The binder covers a patch of a DUF1320 domain-containing protein from Chloroflexota, formed by two helical stretches and the loop residues beside one of them. Leucine, valine and phenylalanine side chains share this surface with acidic and basic ones. The binder is a helical minibinder of 72 residues.

Target sequence: MAILSVADFDSIRKAIDLDLAANDLPDTVIGLDVFLGSAEREVIARYPDAESETGDDLQRIKAAAIYLTAARIAPTVVRKTSINIQTRDSSYSKPAFDGQKRAAELRSLADTELNEVIQPSATAPTRPTMFAVASGTRGR

Starting binder: SEIAKAIEAMILREYPDDAEFILFNVMWFLDNNSDYSEAGIEEFVSGFSEDEAEELRDALRKAVAIIEELNQ

All structures and binding outcomes here are computational estimates, and none has been measured. Mutations are always in the binder, whose second helix supplies most of the starting interface. Each variant is built on and compared with the template, meaning the best design so far.

## Variant 1: F21→L

F21, in helix 2, rests against the target's R79. Swapping it for leucine is predicted to be harmless but no improvement, so the template stays. L21 still meets R79 and also reaches the target's T76, suggesting that an aliphatic side chain can replace the ring.

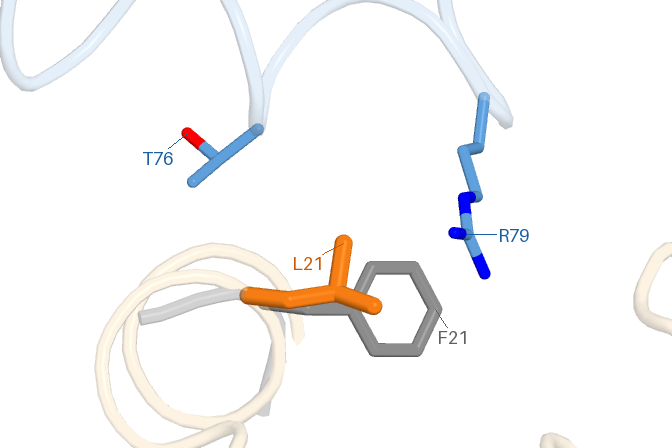
F21→L beside target T76 and R79, with old side chains in gray, new ones in orange and target residues in blue. Each close-up shows one of several predicted models, with close polar atoms joined by dashes; the text counts only contacts that most of the models share.

## Variant 2: E8→T/W28→R/F48→A

E8, in helix 1, hydrogen-bonds to the backbone of target D33 and V34. W28 bonds to the backbone of target N23 and lies against P26, while the loop residue F48 has no steady partner. The combination is expected to hurt badly, and no reliable bound arrangement emerges. Disturbing two backbone-binding residues is a plausible cause, though the mutations cannot be separated.

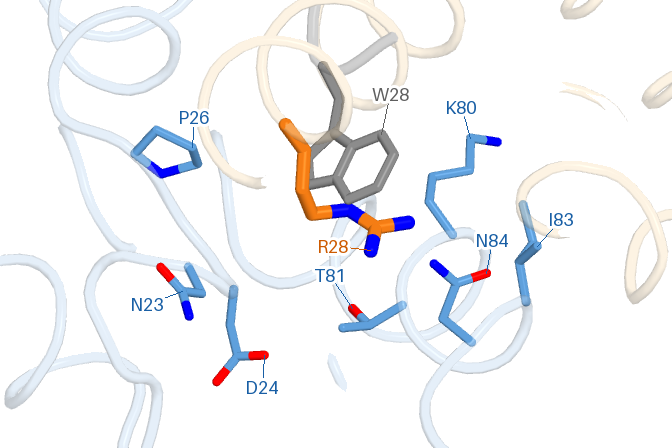
W28→R near target N23, D24, P26 and K80.

## Variant 3: M27→I/E42→D

M27, in helix 2, touches target L32, and E42, in helix 3, makes no lasting target contact. This variant outperforms the template in silico and replaces it. I27 now lies against target T28, V29 and L32, and the binder's W28 adds a hydrogen bond to the backbone of target D24. A branched, less flexible side chain may fit this patch better, although D42, still without a partner, could contribute indirectly.

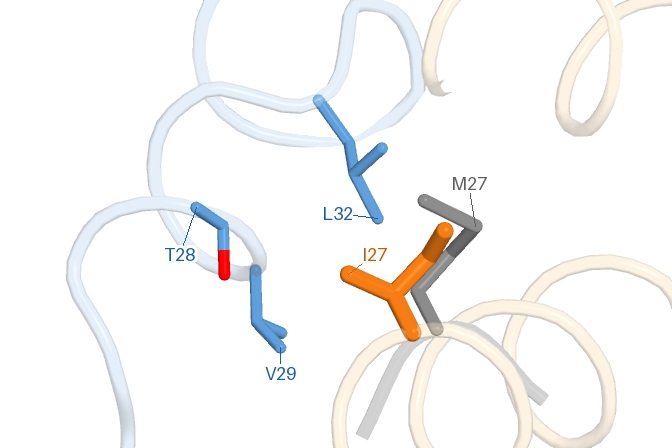
M27→I with target T28, V29 and L32.

## Variant 4: E20→D/L23→F/F48→L

In the template, E20 lies across target V34 and F35 and forms a salt bridge with R72. L23 touches target V34, and F48 now meets target K80. The variant is predicted to bind far more weakly, with no dependable placement on the target. A bulky ring at 23 might crowd the interface, but either of the other mutations could be responsible.

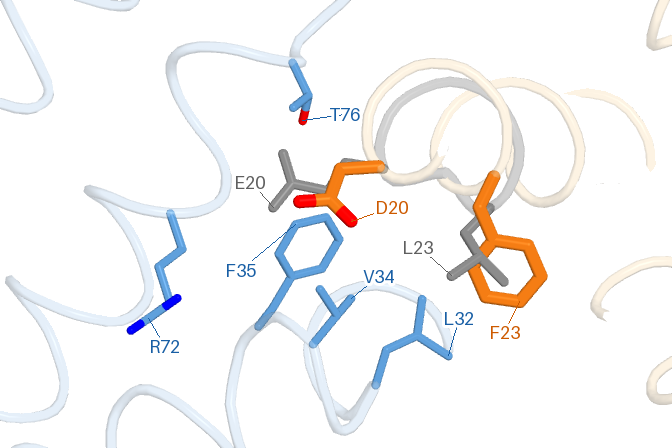
E20→D/L23→F near target L32, V34, F35 and R72.

## Variant 5: D31→Q/N32→D

Late in helix 2, D31 hydrogen-bonds to target T28, while N32 only grazes target N23 and P26. Together these mutations are expected to reduce affinity sharply. The bound position becomes uncertain, leaving no contacts to interpret. Perhaps glutamine is too long here, or the new charge at 32 sits poorly near the target's acidic loop.

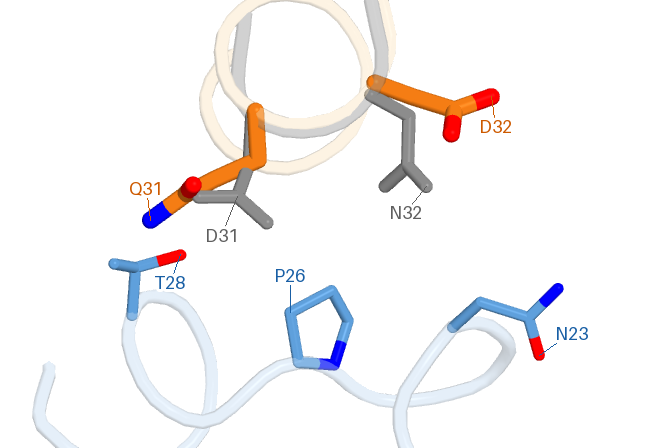
D31→Q/N32→D laid onto the template's pose, with target N23, P26 and T28.

## Variant 6: E2→R

E2, at the start of helix 1, has no stable contact with the target. Reversing its charge is predicted to be harmful. R2 finds no partner either, so the contacts do not explain the result.

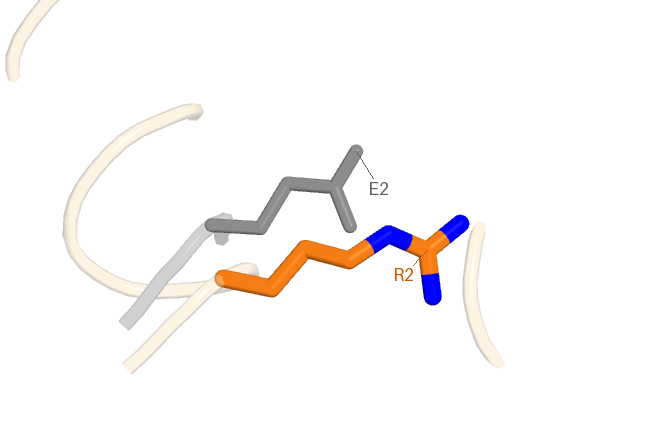
E2→R, with no target residue close enough to draw.

## Variant 7: S49→I

S49 sits in a binder loop without a regular target partner. The isoleucine variant underperforms in silico. I49 gains nothing, and contacts disappear elsewhere: binder F24 with target I73, binder D31's packing against target T28, and binder F48 with target K80. A branched, hydrophobic residue may reshape the loop and shift the binder.

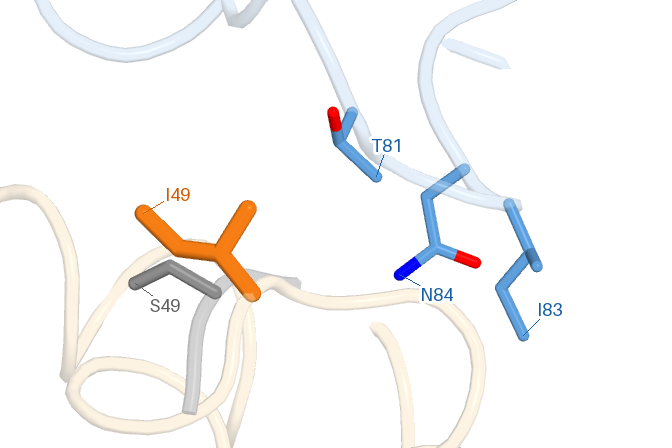
S49→I near target T81, I83 and N84.

## Variant 8: L23→A

L23, in helix 2, leans on target V34. Trimming it to alanine is expected to enhance affinity greatly, and this becomes the template. A23 only brushes target L32 and V34, while the binder's E8 now packs against V34. The leucine was probably taking up room needed for the surrounding residues to settle, so a side chain in contact is not necessarily useful.

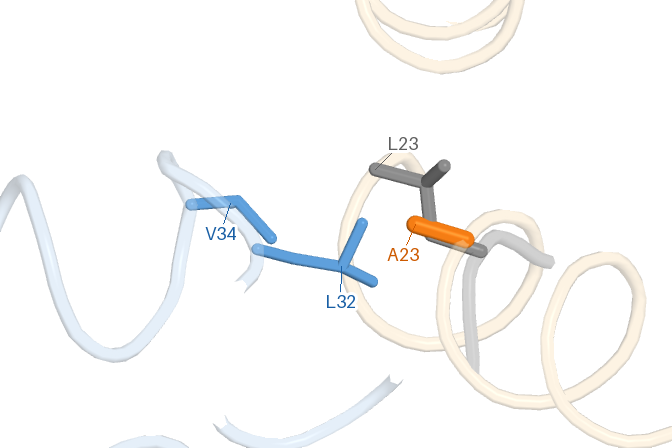
L23→A beside target L32 and V34.

## Variant 9: E8→D/F21→H

E8 now lies along target L32, D33 and V34 and bonds to the backbone of the latter two. F21 rests on target R79. This pair is expected to hurt a great deal. D8 keeps the backbone bonds but loses the packing against L32 and V34, and H21 stays on R79, adding a hydrogen bond. Shorter reach at 8 or greater polarity at 21 could be the cost, and the added bond does not appear to compensate.

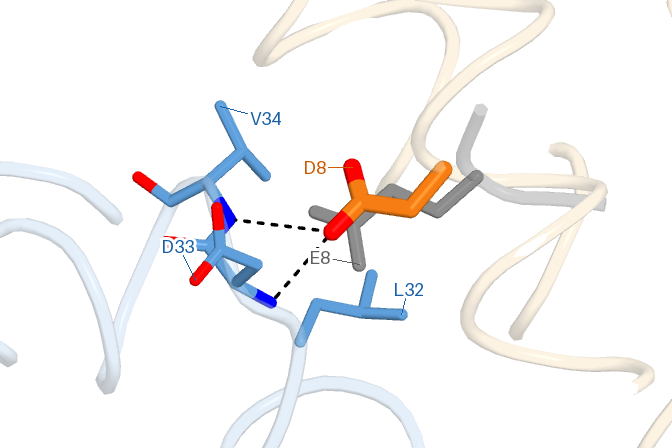
E8→D with target L32, D33 and V34.

## Variant 10: F21→Q/F24→W/G47→W

F21 meets target R79, and F24 nestles among target L25, V29, F35, I73, T76 and V77. G47, in helix 3, scarcely reaches target I83. In silico, the variant underperforms by a wide margin.

W24 keeps the same neighbors, Q21 trades R79 for T76, and W47 touches target T87. Elsewhere, binder D18 loses a salt bridge to target R79, binder W28 its bond to target D24, and binder D31 its contact with target P26. An oversized ring at 24 may displace the helix, though no single mutation can be blamed.

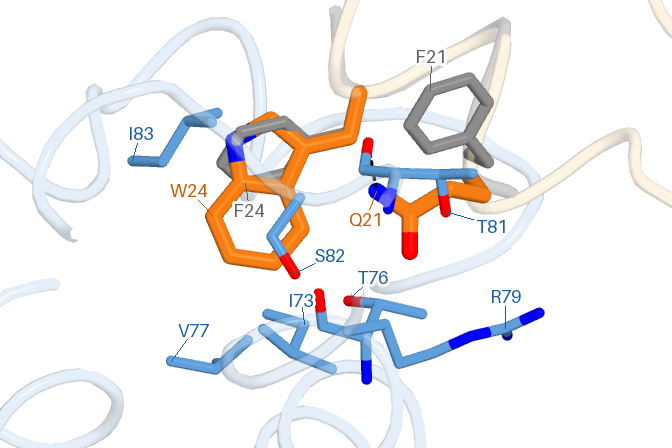
F24→W and F21→Q near target I73, T76, V77 and R79.

## Variant 11: E2→R

The charge reversal returns, now on the template carrying A23, where E2 still has no target partner. This time it is predicted to be harmless, with no gain, and the template stays. R2 again makes no steady contact, so the earlier penalty may depend on the background or reflect uncertainty in the predictions.

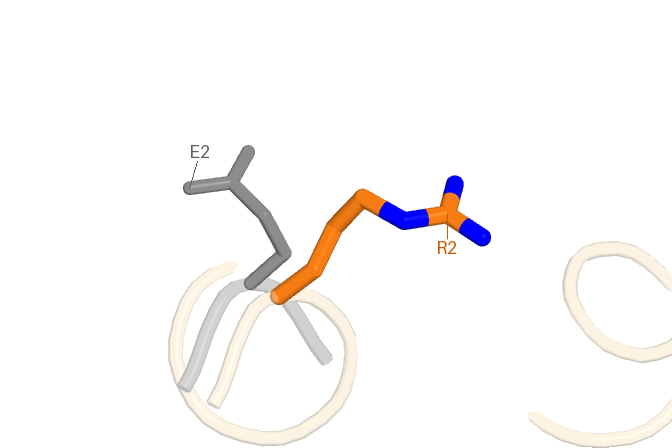
E2→R, again with no target residue within drawing distance.

## Variant 12: E8→W/F21→Y/E52→D

E8 holds the backbone of target D33 and V34. F21 and E52 both engage target R79, the first by packing and the second through a salt bridge from helix 4. Much weaker binding is predicted, and the complex has no trustworthy arrangement. Tryptophan cannot mimic a carboxylate, and aspartate may fall short of R79, but their effects are entangled with that of Y21.

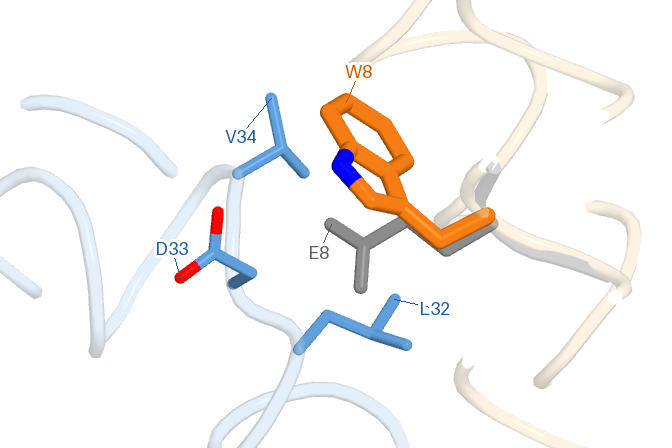
E8→W laid onto the template's pose, with target L32, D33 and V34.

## Variant 13: F24→I

F24 occupies the largely hydrophobic pocket between the target's two helical stretches. Isoleucine here is expected to reduce affinity severely. I24 retains target V29, F35 and T76 but misses L25, I73 and V77, and the salt bridge from binder D18 to target R79 goes too. Hydrophobicity alone seems insufficient: the pocket probably needs the reach and flat shape of phenylalanine.

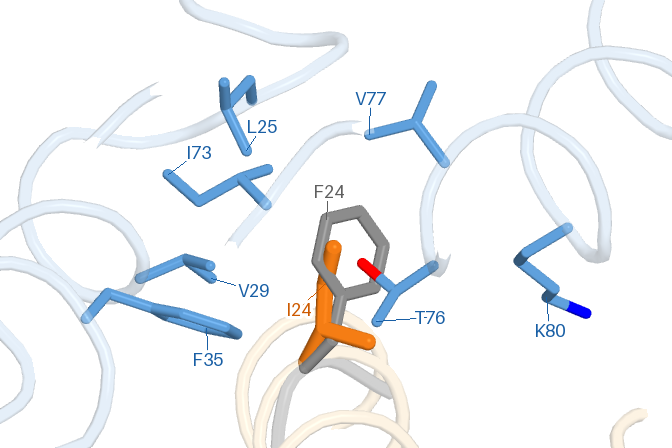
F24→I among target L25, V29, F35, I73, T76 and V77.

## Variant 14: E8→L

E8 bonds to the backbone of target D33 and V34, despite lying close to D33's negative charge. Leucine is predicted to be very harmful, and no convincing bound structure results. It removes the like-charge pairing but cannot accept hydrogen bonds, which suggests that those bonds outweigh any repulsion.

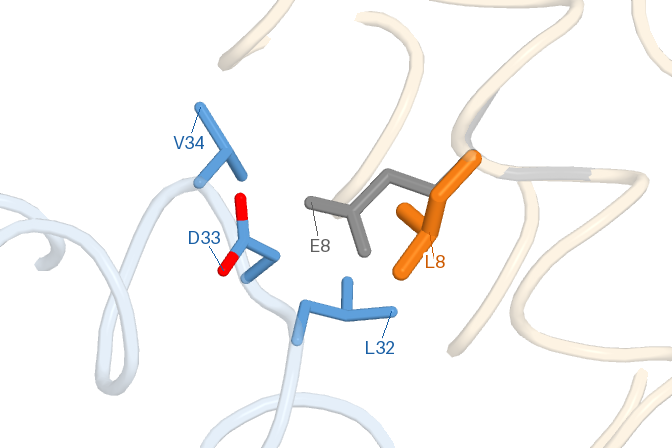
E8→L laid onto the template's pose, with target L32, D33 and V34.

## Variant 15: Q72→S

Q72, the binder's last residue, has no consistent target contact. Serine is expected to make little difference, so the template is unchanged. S72 is equally uninvolved, as one might expect of a free chain end.

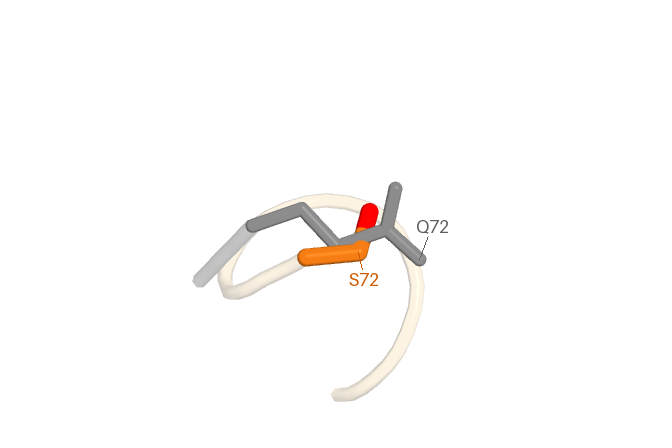
Q72→S, with no target residue near enough to show.

## Variant 16: E20→P/D31→A/Q72→S

E20 packs against target V34 and F35 and pairs with R72. D31 touches target P26 and T28, hydrogen-bonding to the latter, and Q72 has no partner. This variant is predicted to bind more tightly and becomes the template.

P20 keeps V34 and F35 without the salt bridge, and A31 keeps only P26. Binder N32 gains a bond to the backbone of target N23, while binder E8 loses its packing against target V34. Proline may stiffen the start of helix 2, and alanine favors a helix while sparing a charge from burial. Since Q72→S alone was neutral, the gain probably comes from position 20, position 31 or both.

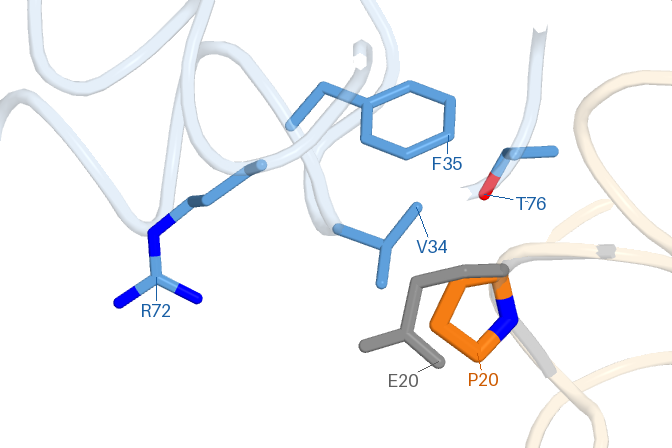
E20→P with target V34, F35, R72 and T76.

## Variant 17: E38→D/G40→R/G47→E

These helix 3 residues all lack steady target contacts in the template. Changing them is expected neither to help nor to hurt, and they are not carried forward. E47 forms a salt bridge with target K80, while D38 and R40 find no partner. An exposed ion pair may gain little over the same charges surrounded by water.

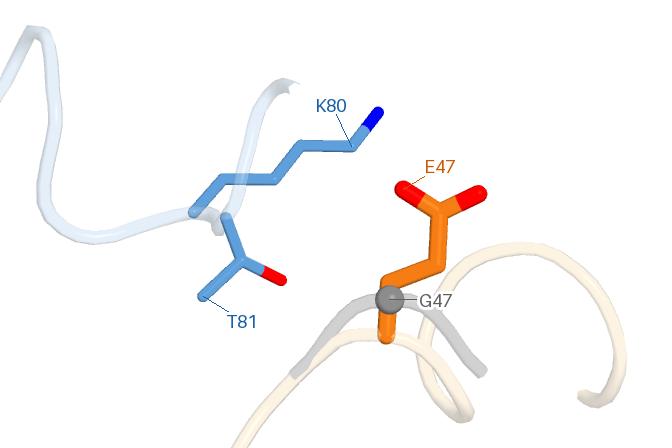
G47→E near target K80 and T81.

## Variant 18: E54→R

E54, in helix 4, does not regularly touch the target. The variant performs about as well as the template in silico and is not adopted. R54 also stays out of contact, which probably explains the tolerance.

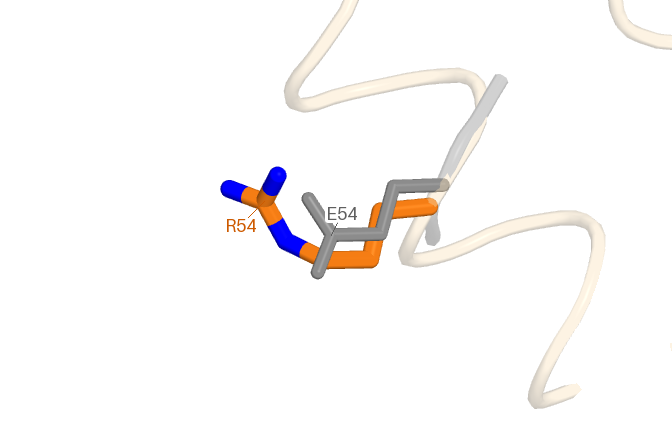
E54→R, with no target residue close enough to appear.

## Variant 19: W28→D/A31→F/F44→E

W28 bonds to the backbone of target N23 and D24, and both it and A31 lie against target P26. F44, in helix 3, just skims target K80. A large drop in affinity is predicted. D28 pairs with K80 but gives up the tryptophan's contacts, F31 stays on P26, and E44 has no steady partner. Losing the indole is a likely cause, though bulk at 31 or a charge disturbing the binder's fold at 44 may also matter.

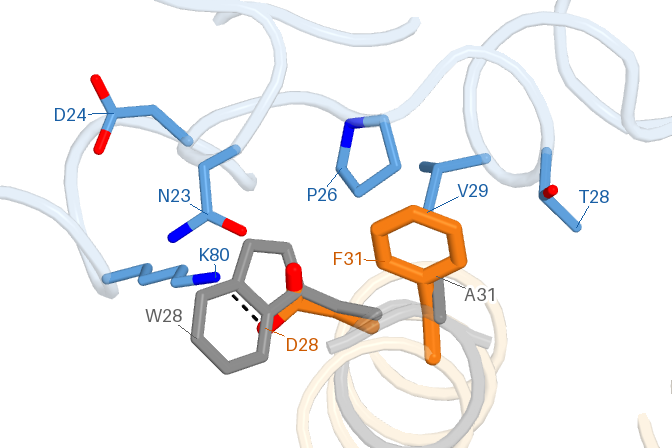
W28→D and A31→F near target N23, D24, P26 and K80.

## What the target wants

The best design is variant 16, carrying E20→P/L23→A/M27→I/D31→A/E42→D/Q72→S. It is predicted to bind far more tightly than the starting binder, with a confidently modelled interface.

Final binder: SEIAKAIEAMILREYPDDAPFIAFNVIWFLANNSDYSEAGIDEFVSGFSEDEAEELRDALRKAVAIIEELNS

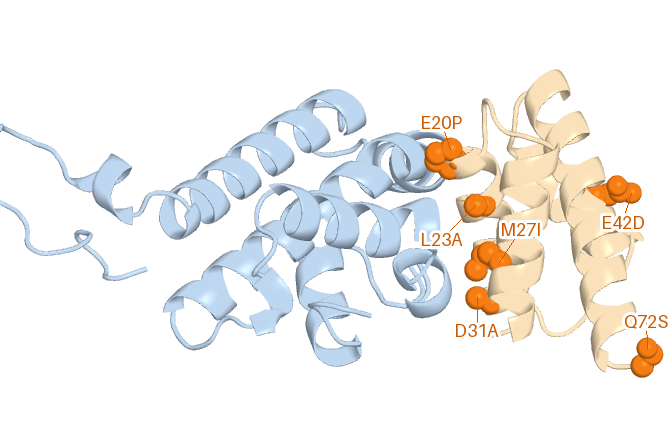
The final complex, with the target in pale blue, the binder in pale orange and side chains that differ from the start as orange spheres.

The predictions favor phenylalanine at binder position 24, filling the pocket between target L25, V29, F35, I73, T76 and V77, and glutamate at 8, reaching the backbone of target D33 and V34. Single mutations support both, as they do alanine at 23 and either phenylalanine or leucine at 21, against target R79.

Evidence from combined mutations favors proline at 20, isoleucine at 27, tryptophan at 28 and alanine at 31. Binder N32, F48 and E52 complete the interface at target N23, K80 and R79, respectively, although none is tested alone.

The same predictions argue against resizing F24, stripping the carboxylate from position 8, adding bulk at 23 or putting isoleucine at loop position 49. Extra salt bridges bring no computed gain in these variants, so the target appears to favor close shape fit and hydrogen bonds to its backbone.